# Fitting a minibinder to a DUF192 protein

How does a small helical protein grip a site that mixes aromatic rings with the polar backbone of loops? The rings need shelter from water, while backbone groups need hydrogen-bond partners if that water is taken away. This is the problem posed by our target, a DUF192 domain-containing protein from Desulfallaceae.

Target sequence: MLAGNLLLLNKSRDTVIGDRVLLAGTFAQRLRGLWGLDRDDFPAGSALVIAPCKQVHTWFMRFPIDVLFVDQDGLVLKVVPCLQPYRISPYLKRARMVIELPPGTIGETGTAENDVLNISDRR

The starting 75-residue minibinder: QSREEIEYEYYLSMVEELKEYLTNEKYLKELDEAEKNIKSAEELKQFLVDFLEEVESEGGEQEALKKVMDKFILR

The two are predicted to dock like this:
């Protein structure tokens, strides 16, 4: 996972989606994902950004997650609230990354399709 | 077929694909040993995470690794 403090921002709504952001870019990081975590390890404000990524599964998950599909410009292509364990998400050819969030985050932040997101290094 | 068996077979197929494309003798030996000795999905997943960290950190096989890993839904 990358060092440093990152924020996941919704520029369209001027909201903070996450302030405990992890990046999974290497094959090892992407394979691991959230494996081994309990819900208490992934609290409100957590986010896992998986890039490149166009589809996810929740095999071996112990809790549901909210999922965002995002293109290269930060545009939210699709929201999938409360994806249950042992499911497969849609495949989105245009997606360049997938963002996994604690369940309920989409609803709490009002995040919607066509919103524009930004990942910012906190300084 | 149980979830454990499905999970194991999925990771085993990943090992088999890696053996098909990687050329480094050390890596091939590690993959052979894992295939022979690891019998649980959880242990095989942990092996693959550690193995990928090793291969990625050392470089030299990045194109082959990409060809294999792009075939799988990693997350």
């Amino acid at each position: 996972m990358l060092a440093g403090n990152l924020l996941l921002l919704n520029k369209s709504r001027d909201t903070v989606i996450g302030d405990r952001v992890l990046l999974a870019g290497t094959f090892a990081q992407r394979l691991r994902g959230l494996w081994g975590l309990d819900r208490d390890d992934f609290p409100a404000g957590s986010a896992l950004v998986i890039a490149p990524c166009k589809q996810v599964h929740t095999w071996f998950m112990r809790f549901p997650i909210d999922v965002l599909f995002v293109d290269q410009d930060g545009l939210v292509l699709k929201v999938v609230p409360c994806l249950q364990p042992y499911r497969i998400s849609p495949y989105l050819k245009r997606a360049r990354m997938v963002i996994e969030l604690p369940p309920g985050t989409i609803g709490e932040t009002g995040t919607a399709e066509n919103d524009v997101l930004n990942i910012s290094d906190r300084r | 077929q149980s979830r454990e068996e499905i999970e194991y077979e999925y990771y085993l197929s990943m090992v088999e694909e890696l053996k098909e494309y990687l050329t480094n003798e050390k890596y091939l030996k590690e993959l052979d040993e894992a295939e022979k000795n690891i019998k649980s999905a959880e242990e095989l997943k942990q092996f693959l995470v550690d193995f990928l960290e090793e291969v990625e950190s050392e470089g030299g096989e990045q194109e082959a690794l990409k060809k294999v890993m792009d075939k799988f839904i990693l997350r």

Nothing here is measured: all structures and binding outcomes are computed.

The binder's helix 1 lies against target W59 and F60, helix 3 runs from target W35 to F27, and helix 4 also meets F27. Its tail lies along target Q55 to H57. Each trial mutates the best design so far, called the reference.

## R75->N

Judged against the starting design, R75->N improves predicted binding. The arginine reaches target G33, I50, V56 and M61 and forms a salt bridge with E100. Asparagine gives up the salt bridge but still touches I50 and pairs its backbone with target H57, while binder E42 gains contact with target F60. A compact residue may let the binder settle more comfortably. This becomes the reference.

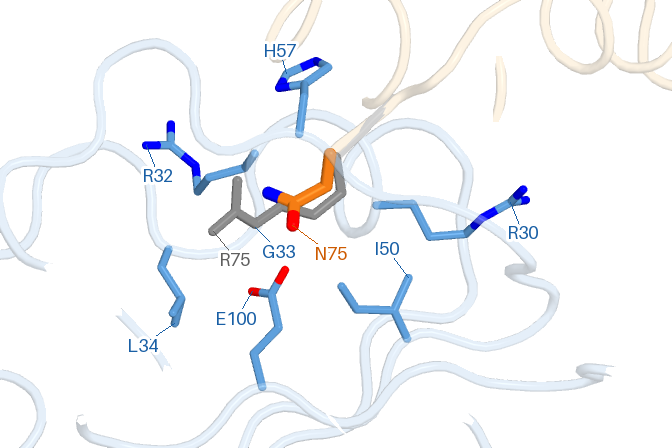
R75->N near target I50, H57 and E100, with the old side chain in gray, the new one in orange and target residues in blue. These views use one predicted model apiece and draw its polar contacts as dashes; the description keeps to bonds found in a majority of the models.

## Q46->M

After Q46->M, the binder is predicted to hold on about as tightly as the reference. Both side chains rest against target W35 from helix 3, so a greasier partner for that ring seems to add nothing. The glutamine stays.

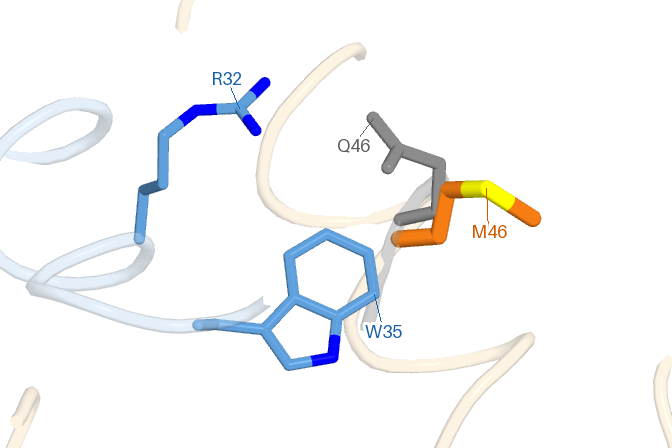
Q46->M beside target R32 and W35.

## Y11->K + N75->S

Predicted affinity falls with Y11->K + N75->S. In helix 1, the tyrosine lies against target F60, whereas lysine only grazes L31, H57 and W59. In the tail, serine keeps the backbone pairing with target H57 and bonds to the backbone of R30, but leaves I50. Binder E42 also loses its hydrogen bond to target W35. Lost aromatic packing is a plausible cause, though either mutation could be responsible. Neither is kept.

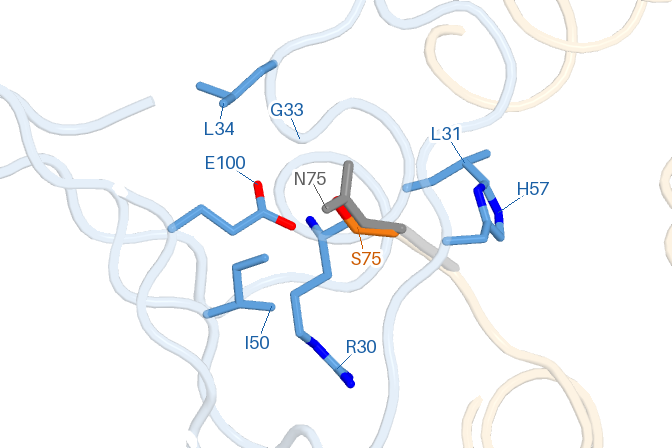
N75->S with target R30, I50 and H57.

## E7->L + Y10->I

Taken as a pair, E7->L + Y10->I appears to disfavor binding in the model. These helix 1 positions keep their target partners, W59 and F60 for the first and W59 for the second. Aliphatic side chains may fit the rings less well, and the hydrogen bond from binder E42 to target W35 disappears again. The reference stands.

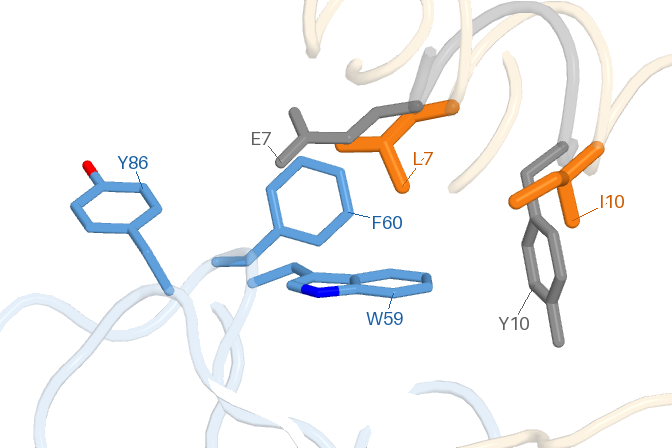
E7->L + Y10->I with target W59, F60 and Y86.

## E42->R + V49->F

Against the reference, E42->R + V49->F likely loses on predicted binding. The helix 3 glutamate hydrogen-bonds to target W35 and touches F60. Arginine gives up both and sits near target R62, where like charges may repel. Phenylalanine keeps valine's contact with target R32 but trades L31 for A28. The pair is dropped.

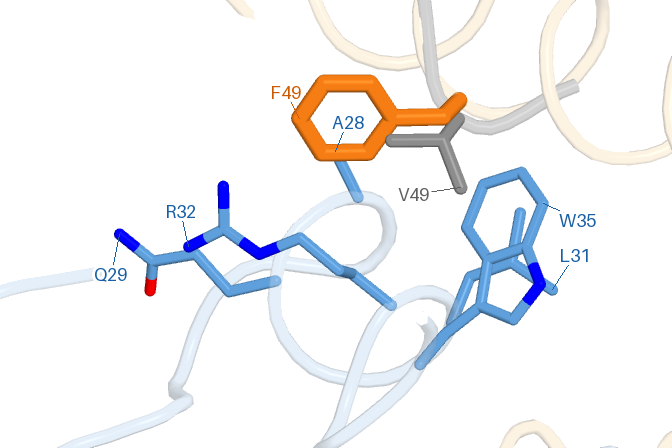
V49->F among target A28, L31 and R32.

## E7->A + Q46->K

With E7->A + Q46->K, computed binding is better than that of the reference. Alanine keeps glutamate's contact with target F60 and leaves W59, which binder I6 now touches. Lysine lies against target W35, as glutamine did. Removing an acid beside aromatic rings may help, as may placing a positive charge near tryptophan, but the trial cannot separate these effects. Both mutations enter the reference.

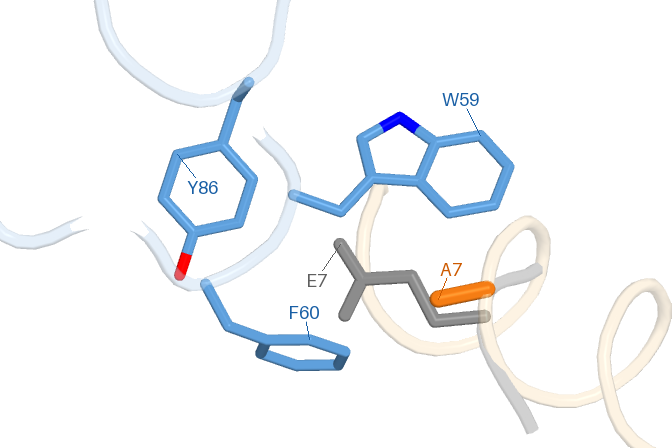
E7->A with target W59, F60 and Y86.

## E56->V + L74->R

Compared with the reference, E56->V + L74->R greatly diminishes predicted binding. The mutant cannot be placed reliably on the target, so only the old contacts offer clues. Binder E56, in helix 3, hydrogen-bonds to the backbone of target F27 and A28 at the start of a helix, which valine's side chain cannot do. The tail's L74 nestles against target F27, R30 and L31, probably an awkward place for another positive charge. Both mutations are discarded.

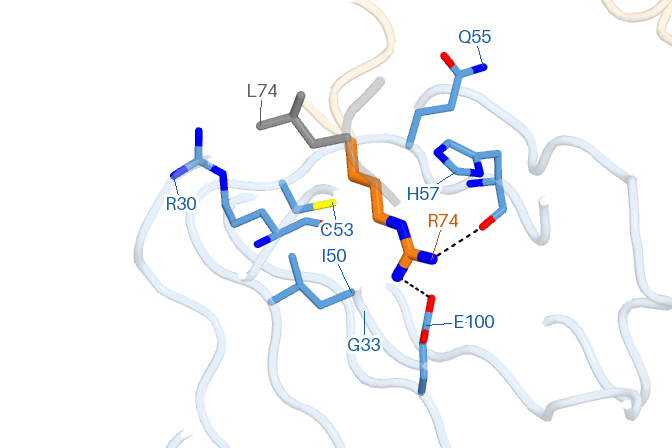
L74->R with target R30, I50, C53 and H57.

## R3->Q

On its own, R3->Q appears neutral for modelled binding. Early in helix 1, arginine leans on target Y86 but sits near the like charge of R87. Glutamine instead hydrogen-bonds to target W59. Binder A7 and Y11 also gain contact with that ring, while I73 loses a backbone bond to target H57. The gains and losses may cancel, and the arginine stays.

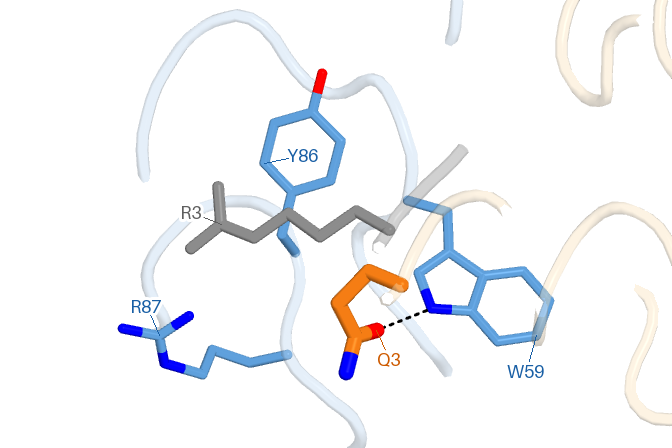
R3->Q near target W59, Y86 and R87.

## L52->W + M69->Y

L52->W + M69->Y is expected to lose heavily to the reference on binding. In helix 3, tryptophan meets target F27, A28 and L31, just as leucine did. In helix 4, tyrosine keeps methionine's contact with target F27 and adds a hydrogen bond to R30. Elsewhere, however, binder Y10 leaves target W59, binder L74 leaves F27, and binder I73 loses its backbone bond to H57. The larger rings may wedge the interface out of position. Neither is kept.

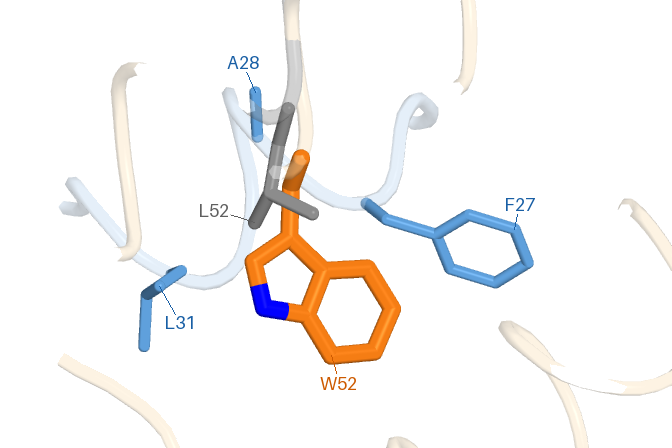
L52->W with target F27, A28 and L31.

## I6->R

After I6->R, the predicted grip is about as tight as the reference's. Isoleucine sits against target W59, while arginine only brushes it, suggesting that this helix 1 contact contributes little. The reference is unchanged.

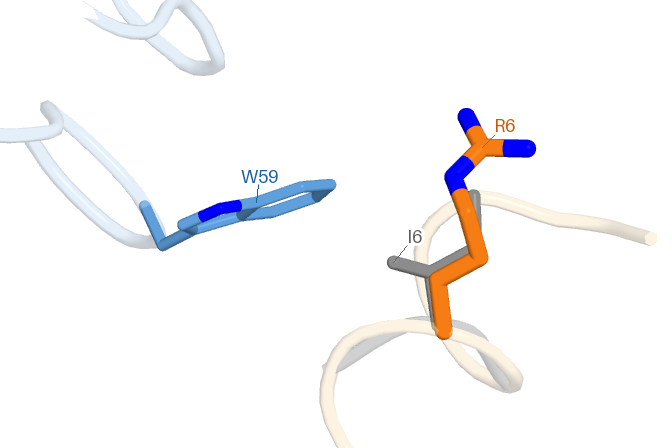
I6->R beside target W59.

## K45->N + K46->Y

For K45->N + K46->Y, computed affinity drops sharply. Binder K45 stretches from helix 3 across target W35 and F60 and hydrogen-bonds to the backbone of L31. Asparagine seems too short for this job and barely reaches L31 and W35. Tyrosine keeps position 46 against target W35 and adds a hydrogen bond, but binder E42 loses its own bond to that ring and its contact with F60. Both lysines stay.

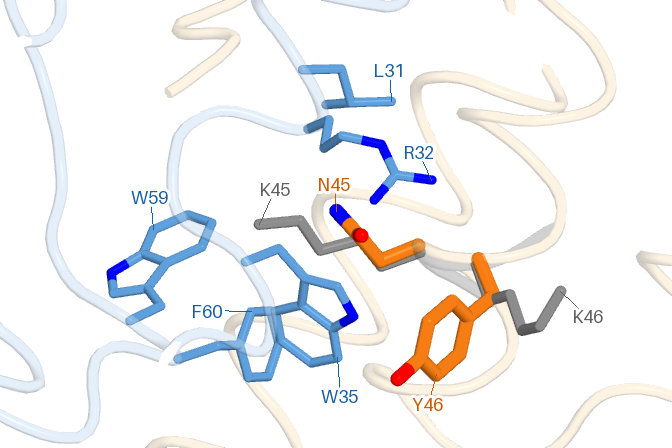
K45->N + K46->Y with target L31, W35 and F60.

## Q62->M + F72->M

With Q62->M + F72->M, predicted binding surpasses that of the reference. Neither original residue touches the target consistently. Binder M62 now reaches from helix 4 to target F27, while M72 in the tail only skims Q55. Binder Y11 gains a hydrogen bond to target H57 and contact with W59, although binder I73 loses its backbone bond to H57. Flexible, nonpolar cover for F27 is an appealing explanation, but neither mutation is tested alone. Both are carried forward.

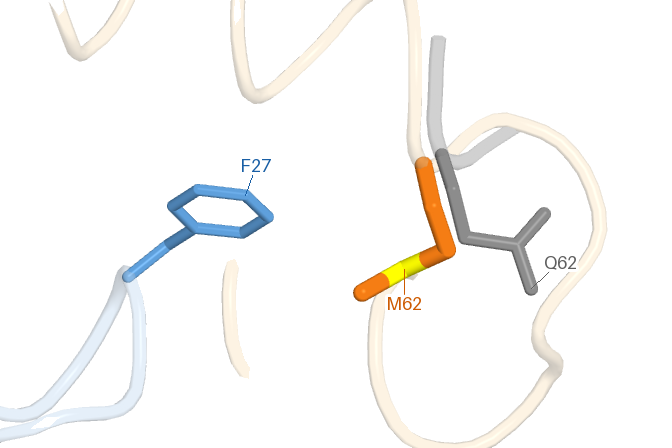
Q62->M beside target F27.

## A7->Q

Judged against the reference, A7->Q makes no real difference to predicted binding. Alanine now touches target W59, and glutamine reaches both W59 and F60, while binder E53 slips away from target A28. This helix 1 position apparently has room for a longer neutral side chain. Alanine stays.

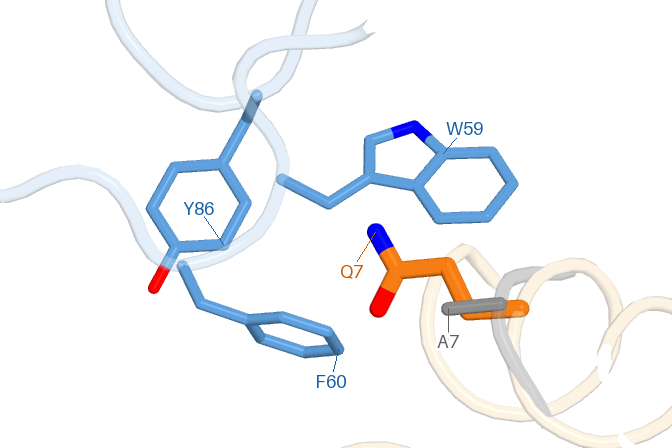
A7->Q with target W59, F60 and Y86.

## L48->V + L74->I

After L48->V + L74->I, the binder is modelled as holding on far more loosely than the reference. In helix 3, valine makes fuller contact with target L31 than leucine did. In the tail, L74 fits among target R30, L31, I50 and C53 and pairs its backbone with Q55 and H57, whereas isoleucine keeps only R30. Branching next to the backbone may unseat the tail. Binder K45 also loses its bond to target L31, so either mutation could contribute. Both are dropped.

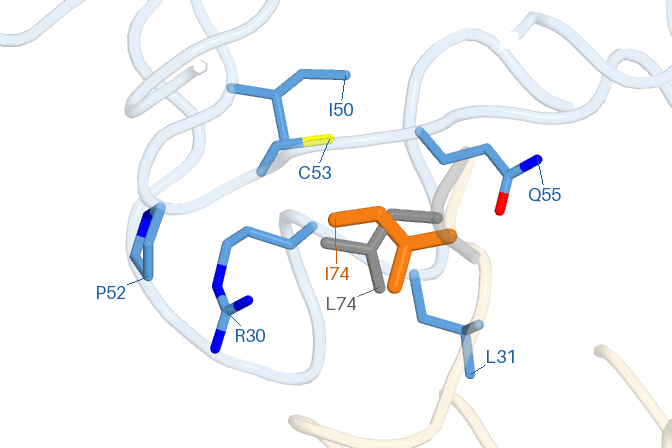
L74->I among target R30, L31, I50, C53 and Q55.

## A7->F + Y11->L

With A7->F + Y11->L, predicted affinity is severely compromised. Phenylalanine extends alanine's contact with target W59 to H57 and F60. Leucine, however, has no lasting contact, where tyrosine lay against W59 and F60 and hydrogen-bonded to H57. Binder Y10, E42 and K45 lose interactions too. A new ring one turn away seems unable to replace the tyrosine, and the reference stands.

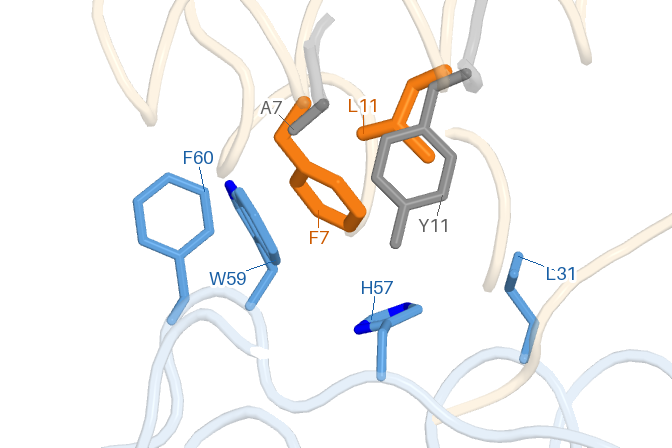
A7->F + Y11->L with target H57, W59 and F60.

## E42->M + I73->T

Taken together, E42->M + I73->T appears to strongly disfavor computed binding. Methionine still touches target W35 and F60 from helix 3 but lacks glutamate's hydrogen bond to W35. In the tail, threonine gains a hydrogen bond to target Q55 but loses isoleucine's contact with I88, and binder L74 and N75 shed contacts as well. Each swap may put unsuitable polarity at its site. Neither is kept.

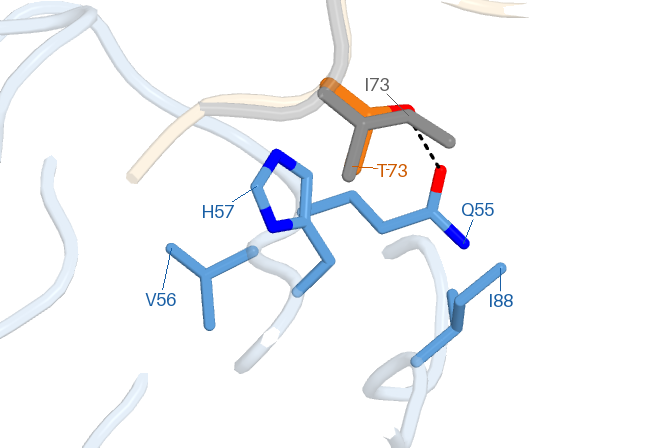
I73->T with target Q55, V56, H57 and I88.

## The final design

The best design carries E7->A + Q46->K + Q62->M + F72->M + R75->N. It is predicted to bind far better than the start, with a confidently modelled interface.

Final sequence: QSREEIAYEYYLSMVEELKEYLTNEKYLKELDEAEKNIKSAEELKKFLVDFLEEVESEGGEMEALKKVMDKMILN

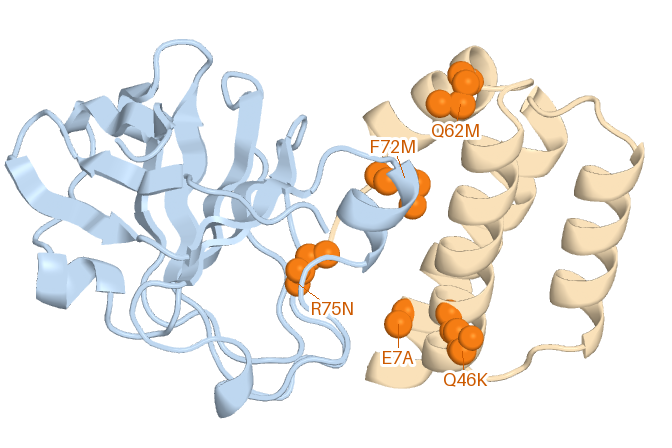
The final complex, with the target in pale blue, the binder in pale orange and side chains that differ from the start as orange spheres.

## What this target wants from a binder

Most mutations come in pairs, so preferences at single positions are inferences. In the binder's tail, the predictions favor nonpolar I73, leucine at 74 and a compact asparagine at 75, with the backbone paired along target Q55 to H57. A salt bridge to target E100 appears dispensable.

Around target W35, W59 and F60, they favor an aromatic residue that can hydrogen-bond at binder position 11, an acceptor such as glutamate at 42, and lysine's long reach at 45. Alanine or glutamine suits position 7, alongside lysine at 46, while positions 3 and 6 tolerate the changes tried. Around target F27, they favor aliphatic or flexible nonpolar side chains at binder positions 52, 62 and 69, with E56 capping the target's helix.

The predictions argue against enlarging binder positions 52 and 69 together, placing positive charge at 42 or 74, shortening 45, or removing the ring at 11. Even a conservative swap deserves caution at 74, where side-chain fit and backbone pairing seem to depend on each other.